# Substitutions in an antibody Fv against chicken ARHGAP19

A tyrosine sits among lysines and glutamines on a largely helical patch of Rho GTPase-activating protein 19 (ARHGAP19) from Gallus gallus. The antibody Fv varied here faces that patch. All structures and outcomes below come from computation, and none has been measured.

Target sequence: MSLKRKEKGVVFGSPLTEEGIAQVSQLIEYLHKNLRAEGLFRVPGNSIRQQILKDALNSGTDIDLDSGEFHSNDVATLLKMFLGELPEPLLTHKHFHAHLKIADLTLFDEKGNKTSTPDKERQIEALQLLFLILPAPNRSLLKLLLDLLYQTAKKQDKNKMSAHNLALMFAPHILWPRNVTANDLQENITKLNNGVTFMIKHSQKLF

Starting Fv: VH: EVQLVQSGAEVKKPGESLKISCKGSGYHFHGHAIEWVRQMPGKGLEWMGRIYPYDEDTKYEKNFKGQVTISADKSISTAYLQWSSLKASDTAMYYCARQEFDYYFDYWGQGTLVTVSS VL: EIVLTQSPGTLSLSPGERATLSCRSSQSLLHSQGKTYLHWYQQKPGQAPRLLIYEVSNRFSGIPDRFSGSGSGTDFTLTISRLEPEDFAVYYCMQGTHYPLTFGGGTKVEIK

Predicted structure:
Amino acid sequence: MSLKRKEKGVVFGSPLTEEGIAQVSQLIEYLHKNLRAEGLFRVPGNSIRQQILKDALNSGTDIDLDSGEFHSNDVATLLKMFLGELPEPLLTHKHFHAHLKIADLTLFDEKGNKTSTPDKERQIEALQLLFLILPAPNRSLLKLLLDLLYQTAKKQDKNKMSAHNLALMFAPHILWPRNVTANDLQENITKLNNGVTFMIKHSQKLF
Amino acid sequence: EVQLVQSGAEVKKPGESLKISCKGSGYHFHGHAIEWVRQMPGKGLEWMGRIYPYDEDTKYEKNFKGQVTISADKSISTAYLQWSSLKASDTAMYYCARQEFDYYFDYWGQGTLVTVSS
Amino acid sequence: EIVLTQSPGTLSLSPGERATLSCRSSQSLLHSQGKTYLHWYQQKPGQAPRLLIYEVSNRFSGIPDRFSGSGSGTDFTLTISRLEPEDFAVYYCMQGTHYPLTFGGGTKVEIK
């Protein structure tokens, strides 16, 4: 019974579709109304309530997130799980090294030494082009996600989540290499986190 | 190009009301806080408060709280600073500025000079 | 409330000279999330302030490389390596780490 119903409405662990985006959009809409929660996206939710939500989304059941039954941390954790359980990362395997190179576009000081300050113009241009060639479902969900993270970071005085902290929480769920070792990811994690930080801060110019 | 254009200079008498404006263009207005800064004649810069137009969340510096009202109208990309009853000590230049992440003010309006004299 | 003390109050120099401006905070400006929100603005007579340096040392877009910032904790410096005629202005530091946001009293850089 449950396996047949799961196959009929399954969105978790499946390739990204317009139906999957519509279901996950409920989570994103709820989170836009709950940006003040301290530690949002960092503090885990309750695993039992999360499983209830996951099952409802997979069955296509409408969810009353405002019922008081669920906590914002339940919904936030579930959004991260959805992204991380995609068969391919939201930003795609194909562009992993492009994101490393883009994040490395930084300014130089008066002595000609490379700094950690992003070259804003060059990174915006490169990301705009990269996002245009994403599959349409990926681009649509990426826009919804980065808009949410932008607004979350704007409320960091309440929720204690900076754009950098959000990047730390989301980068491993939206971008990973296809066949490289954990050492390769570890060697590049700072660049990936800086790149996602930049995407969050500048999301309004990237689409 | 990002621009903040403020309303023109005002000459007022004590006790009069006043509402000055700051219109943003060239960016997604409700995605950035608008900050208000006072500069009294010959003096430095004083932070007054800010509004985040997305949800109209406001903060005031304690000495301005209850003395001014900060508001915004997203539909016309405009923030406001308002007095119900001006005092001579309100004579100053008033700037609006756009807050970027990390609490710096990347673009500033040209300023509105408010003169309150009897 | 965080008090920012700028020194000197006035700095009288000639074009081509190096200017060193100090900003000292009554409390550490290191945010719990690892960033230091200390910023520098320039204000010329009759003009609005403009952003020079954000987060201690990052030059804003379009700011010449003769401007640099440094420091940590409570002590910060703005340096202008070689003064140009257009650099004679008042310079303010500002902190964004703690509400209320506060400005320093300013340093006037004037022609000798």

Binder residues carry HC or LC for heavy or light chain, and unprefixed residues belong to the target. Numbering runs sequentially along each chain. Each design modifies the baseline, the best design so far.

Initially, CDR-H1 lies against Y150 and Q204, CDR-H2 meets Q151, K154 and K155, and CDR-H3 reaches Y150, K154 and K201.

## HC G31Y

Predicted affinity rises with HC G31Y, which becomes the baseline. Glycine at this CDR-H1 position offers only a backbone hydrogen bond to Y150. Tyrosine keeps it and adds packing against Y150, Q151 and Q204, suggesting that a side chain here fills otherwise empty space.

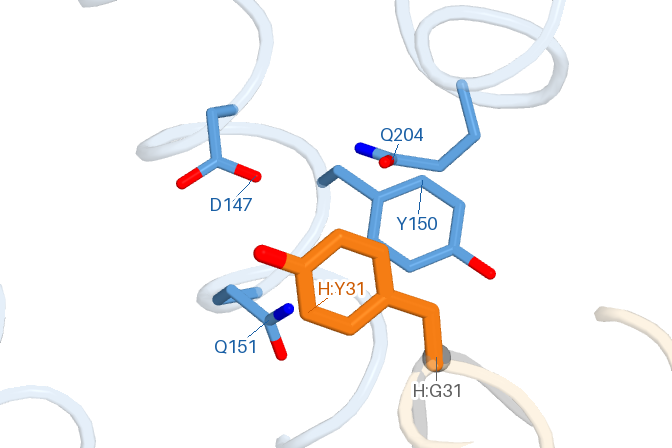
HC G31Y is shown with the old residue gray, the new one orange, and target D147, Y150, Q151 and Q204 blue. Throughout, dashed lines are the polar contacts of just the one model drawn; the discussion ignores those that don't recur across predictions.

## HC F101M

HC F101M underperforms in silico and is dropped. The CDR-H3 phenylalanine nestles against Y150, A153, K154 and K201, and methionine reaches the same residues. A flexible chain probably fills this space less well than a flat ring.

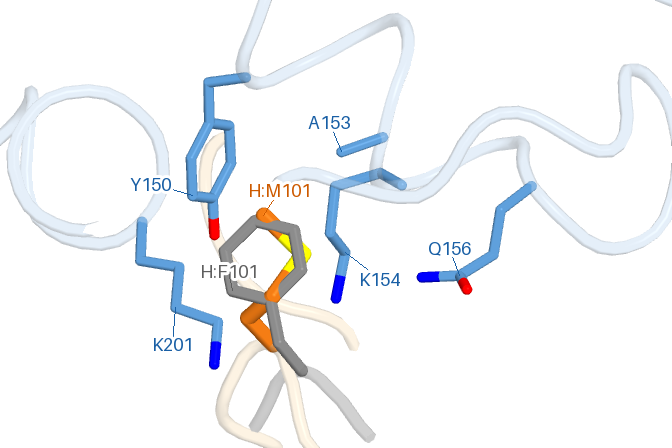
HC F101M is shown with target Y150, A153, K154 and K201.

## HC F101T

The calculation strongly disfavors HC F101T, so phenylalanine stays. The model can no longer place the Fv reliably. Threonine is short and polar, and plausibly cannot replace the ring as an anchor.

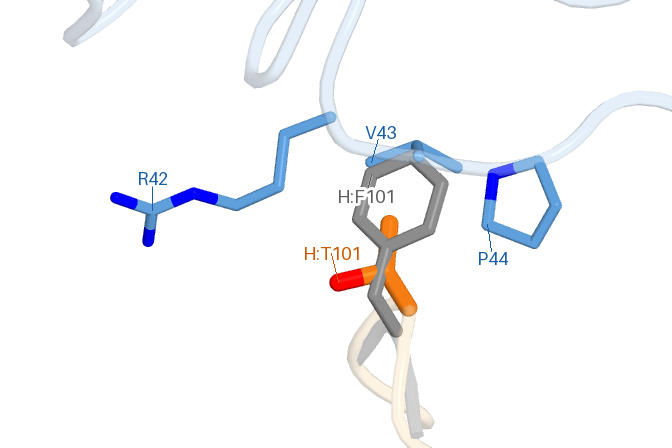
HC F101T appears near target R42, V43 and P44, with the old binder overlaid on the new pose.

## HC Y52E

With HC Y52E, predicted affinity falls and the baseline stands. The CDR-H2 tyrosine hydrogen-bonds to Q151 and rests against K154 and K155. Glutamate trades these contacts for a salt bridge to K154, while the Fv shifts and HC D57 loses its bridge to R36. Matching the charge apparently does not repay the lost tyrosine contacts.

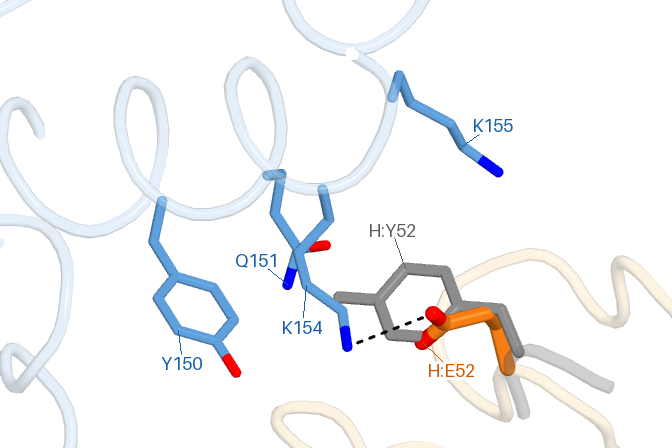
HC Y52E is shown beside target Q151, K154 and K155.

## HC F101W

HC F101W outperforms the baseline in silico and is carried forward. Tryptophan retains phenylalanine's packing partners and adds a hydrogen bond to the K201 backbone. Its broad indole ring, which carries an NH donor, likely suits a surface formed by tyrosine, alanine and the hydrocarbon stems of lysines.

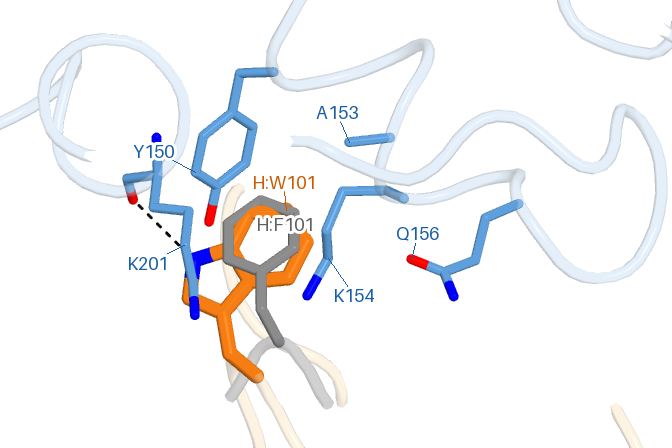
HC F101W is shown among target Y150, A153, K154 and K201.

## HC A33E

Predicted affinity barely moves with HC A33E, which is not kept. Alanine at this CDR-H1 position has no persistent target contact, whereas glutamate lies against K154 and forms a salt bridge with it. The cost of stripping water from both charges may cancel the gain.

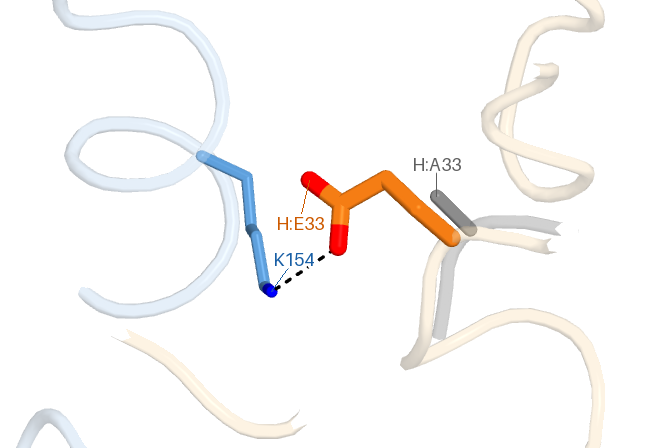
HC A33E is shown next to target K154.

## HC Y31N

By the model, HC Y31N is about as likely to bind as the baseline, so tyrosine remains. Asparagine gives up the contacts that tyrosine now makes with D147, but stays against Y150 and hydrogen-bonds to Q151 and Q204. Polar contacts seem able to stand in for the ring.

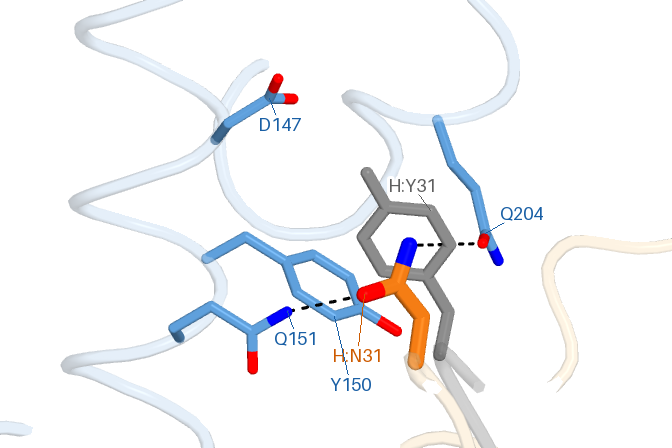
HC Y31N is shown with target D147, Y150, Q151 and Q204.

## HC A33L

HC A33L is computed to be slightly favorable and joins the baseline. Neither alanine nor leucine consistently touches the target. Elsewhere, HC E100 gains a salt bridge to K120 but loses its hydrogen bond to Y150, and HC Y54 loses its bond to target H32. These contacts do not explain the small gain.

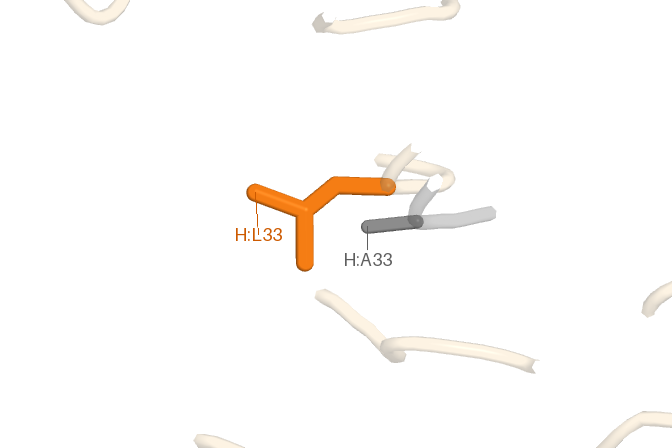
HC A33L is shown with no target residue near enough to draw.

## HC Y31S

HC Y31S performs on a par with the baseline in silico and is not adopted. Serine keeps the backbone bond and packing with Y150, exchanging the ring's contacts with Q151 and Q204 for a hydrogen bond to Q151. As with asparagine, bulk appears unnecessary.

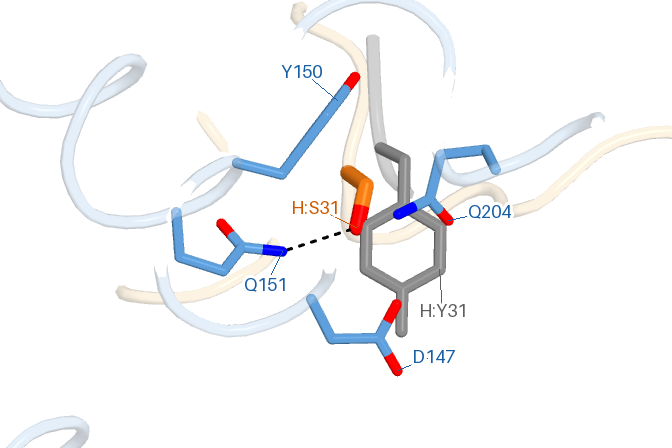
HC Y31S appears beside target D147, Y150, Q151 and Q204.

## HC Y31W/Y52D

Predicted affinity falls slightly with HC Y31W/Y52D, and neither substitution is kept. HC W31 covers D147, Y150 and Q204 but loses tyrosine's contact with Q151. HC D52 also gives up Q151, forming salt bridges to K154 and K155 instead. The loss echoes HC Y52E, though this design cannot separate the two effects.

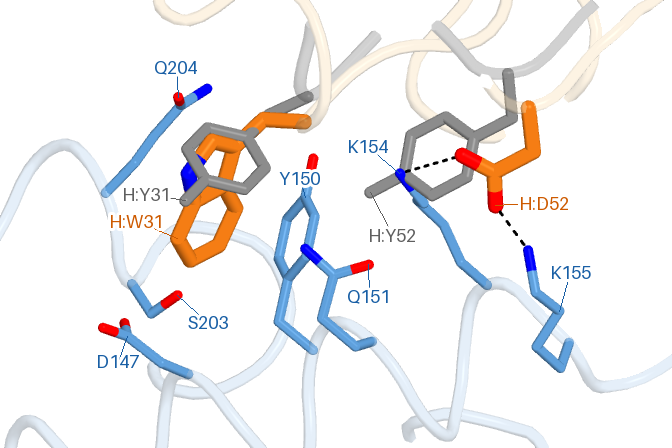
HC Y31W/Y52D is shown with target D147, Y150, Q151, K154, K155 and Q204.

## HC E100I/LC Y54G

The calculation is roughly neutral on HC E100I/LC Y54G, leaving the baseline in place. In CDR-H3, isoleucine loses glutamate's salt bridges to K120 and K205 but preserves the backbone bond to K154. In the LC framework, glycine removes a glancing contact with T117. Either these contacts matter little here or the substitutions offset each other.

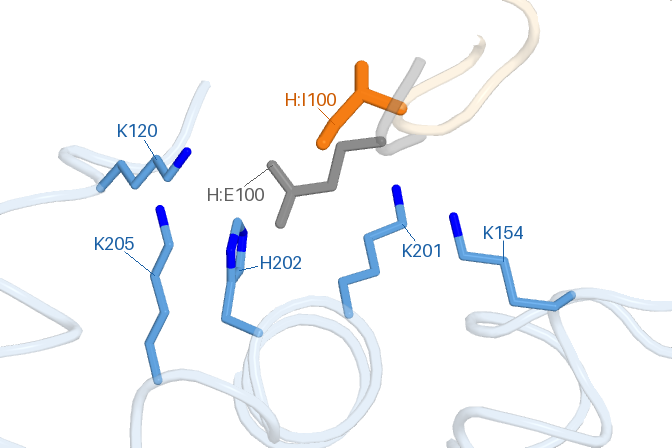
HC E100I is shown with target K120, K154, K201 and K205.

## HC Y31S/H32Y

HC Y31S/H32Y is favored by the calculation and becomes the baseline. HC S31 keeps tyrosine's contacts with Y150 and adds hydrogen bonds to Q151 and Q204. HC Y32 leans on Q204, where histidine had no lasting contact. In CDR-H2, HC Y54 regains its bond to target H32 and meets L35.

Serine alone is neutral on the same baseline, so the gain points to HC Y32, either by itself or in cooperation with its smaller neighbor.

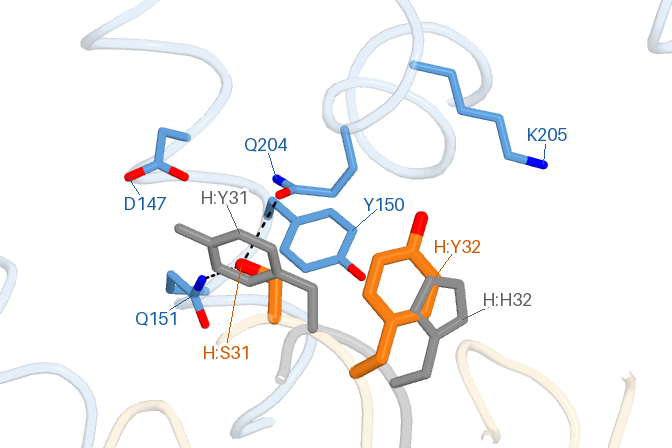
HC Y31S/H32Y is shown with target Y150, Q151, Q204 and K205.

## HC H30L

HC H30L makes binding less likely, by the model, and is discarded. This CDR-H1 histidine only brushes Q151, and leucine has no regular partner. However, HC H28 and HC Y32 lose contacts with Q204, and HC S31 loses its bond to Q151. Histidine may therefore help position the loop.

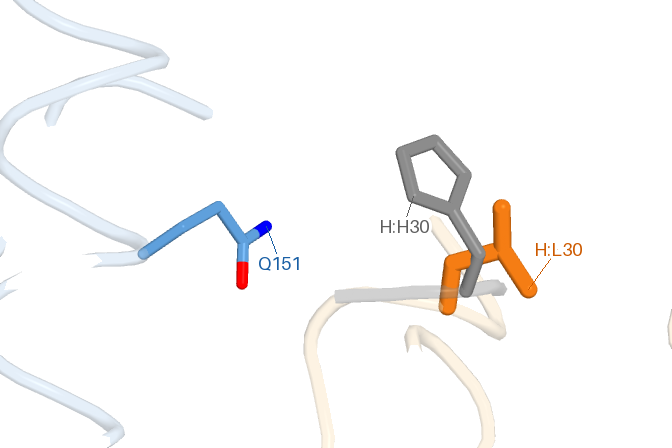
HC H30L is shown near target Q151.

## HC E100L

Predicted affinity falls sharply with HC E100L, so glutamate stays. In this baseline, glutamate lies against Y150 and hydrogen-bonds to it. Leucine retains only the backbone bond to K154, and CDR-H1 loses contacts with Q151 and Q204.

Lost charge is an incomplete explanation, since isoleucine is tolerated in the earlier paired design. There, glutamate has no Y150 contact to lose, so its value may depend on context, although side-chain shape or LC Y54G could also matter.

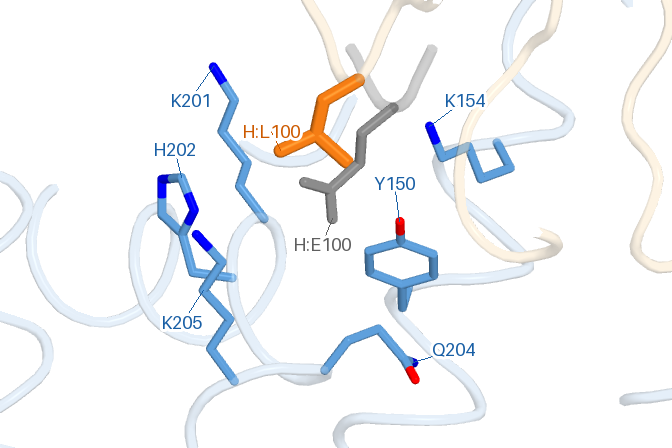
HC E100L is shown with target Y150, K154, Q204 and K205.

## HC Q99W

HC Q99W is computed to be highly unfavorable and is not kept. At this CDR-H3 position, both glutamine and tryptophan merely graze K154. Yet HC E100 loses its hold on Y150 and HC Y54 leaves L35, suggesting that the bulky ring disturbs the surrounding loops.

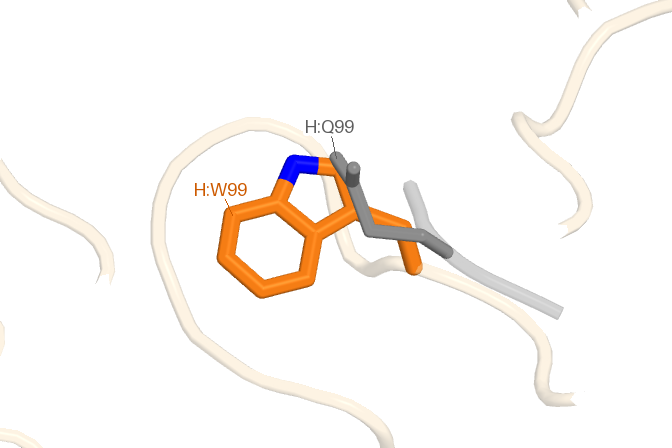
HC Q99W is shown with no target residue within drawing range.

## HC G31S/H32Y/A33L/F101W

The best design overall carries HC G31S/H32Y/A33L/F101W, with the LC unchanged. It far outperforms the start in silico, and its interface is predicted with confidence.

Final Fv: VH: EVQLVQSGAEVKKPGESLKISCKGSGYHFHSYLIEWVRQMPGKGLEWMGRIYPYDEDTKYEKNFKGQVTISADKSISTAYLQWSSLKASDTAMYYCARQEWDYYFDYWGQGTLVTVSS VL: EIVLTQSPGTLSLSPGERATLSCRSSQSLLHSQGKTYLHWYQQKPGQAPRLLIYEVSNRFSGIPDRFSGSGSGTDFTLTISRLEPEDFAVYYCMQGTHYPLTFGGGTKVEIK

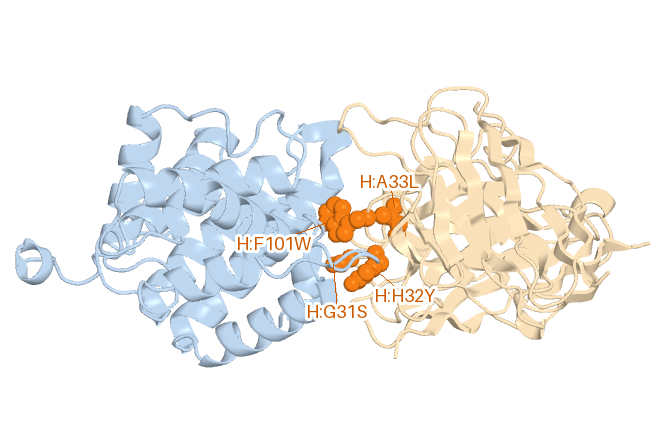
The final complex shows the target in pale blue and the Fv in pale orange, with side chains that differ from the start as orange spheres.

## What this target wants from a binder

The predictions favor an interface carried by the HC loops. HC position 101 wants a large aromatic against Y150, A153, K154 and K201, preferably tryptophan. HC position 31 benefits from a side chain touching Y150, and does best as serine beside HC Y32, with both engaging Q204.

Tyrosine is favored at HC position 52, against Q151 and K154, and glutamate at HC position 100 when it engages Y150. HC D55 and HC D57 pair with K155, and HC D102 with K201, though no substitution tests them.

The predictions discourage methionine or threonine at HC position 101, leucine at HC positions 30 and 100, and tryptophan at HC position 99. Despite the site's many lysines, no design that adds an acid at HC position 33 or 52 raises predicted affinity. Aromatic packing supported by hydrogen bonds is what the model favors here.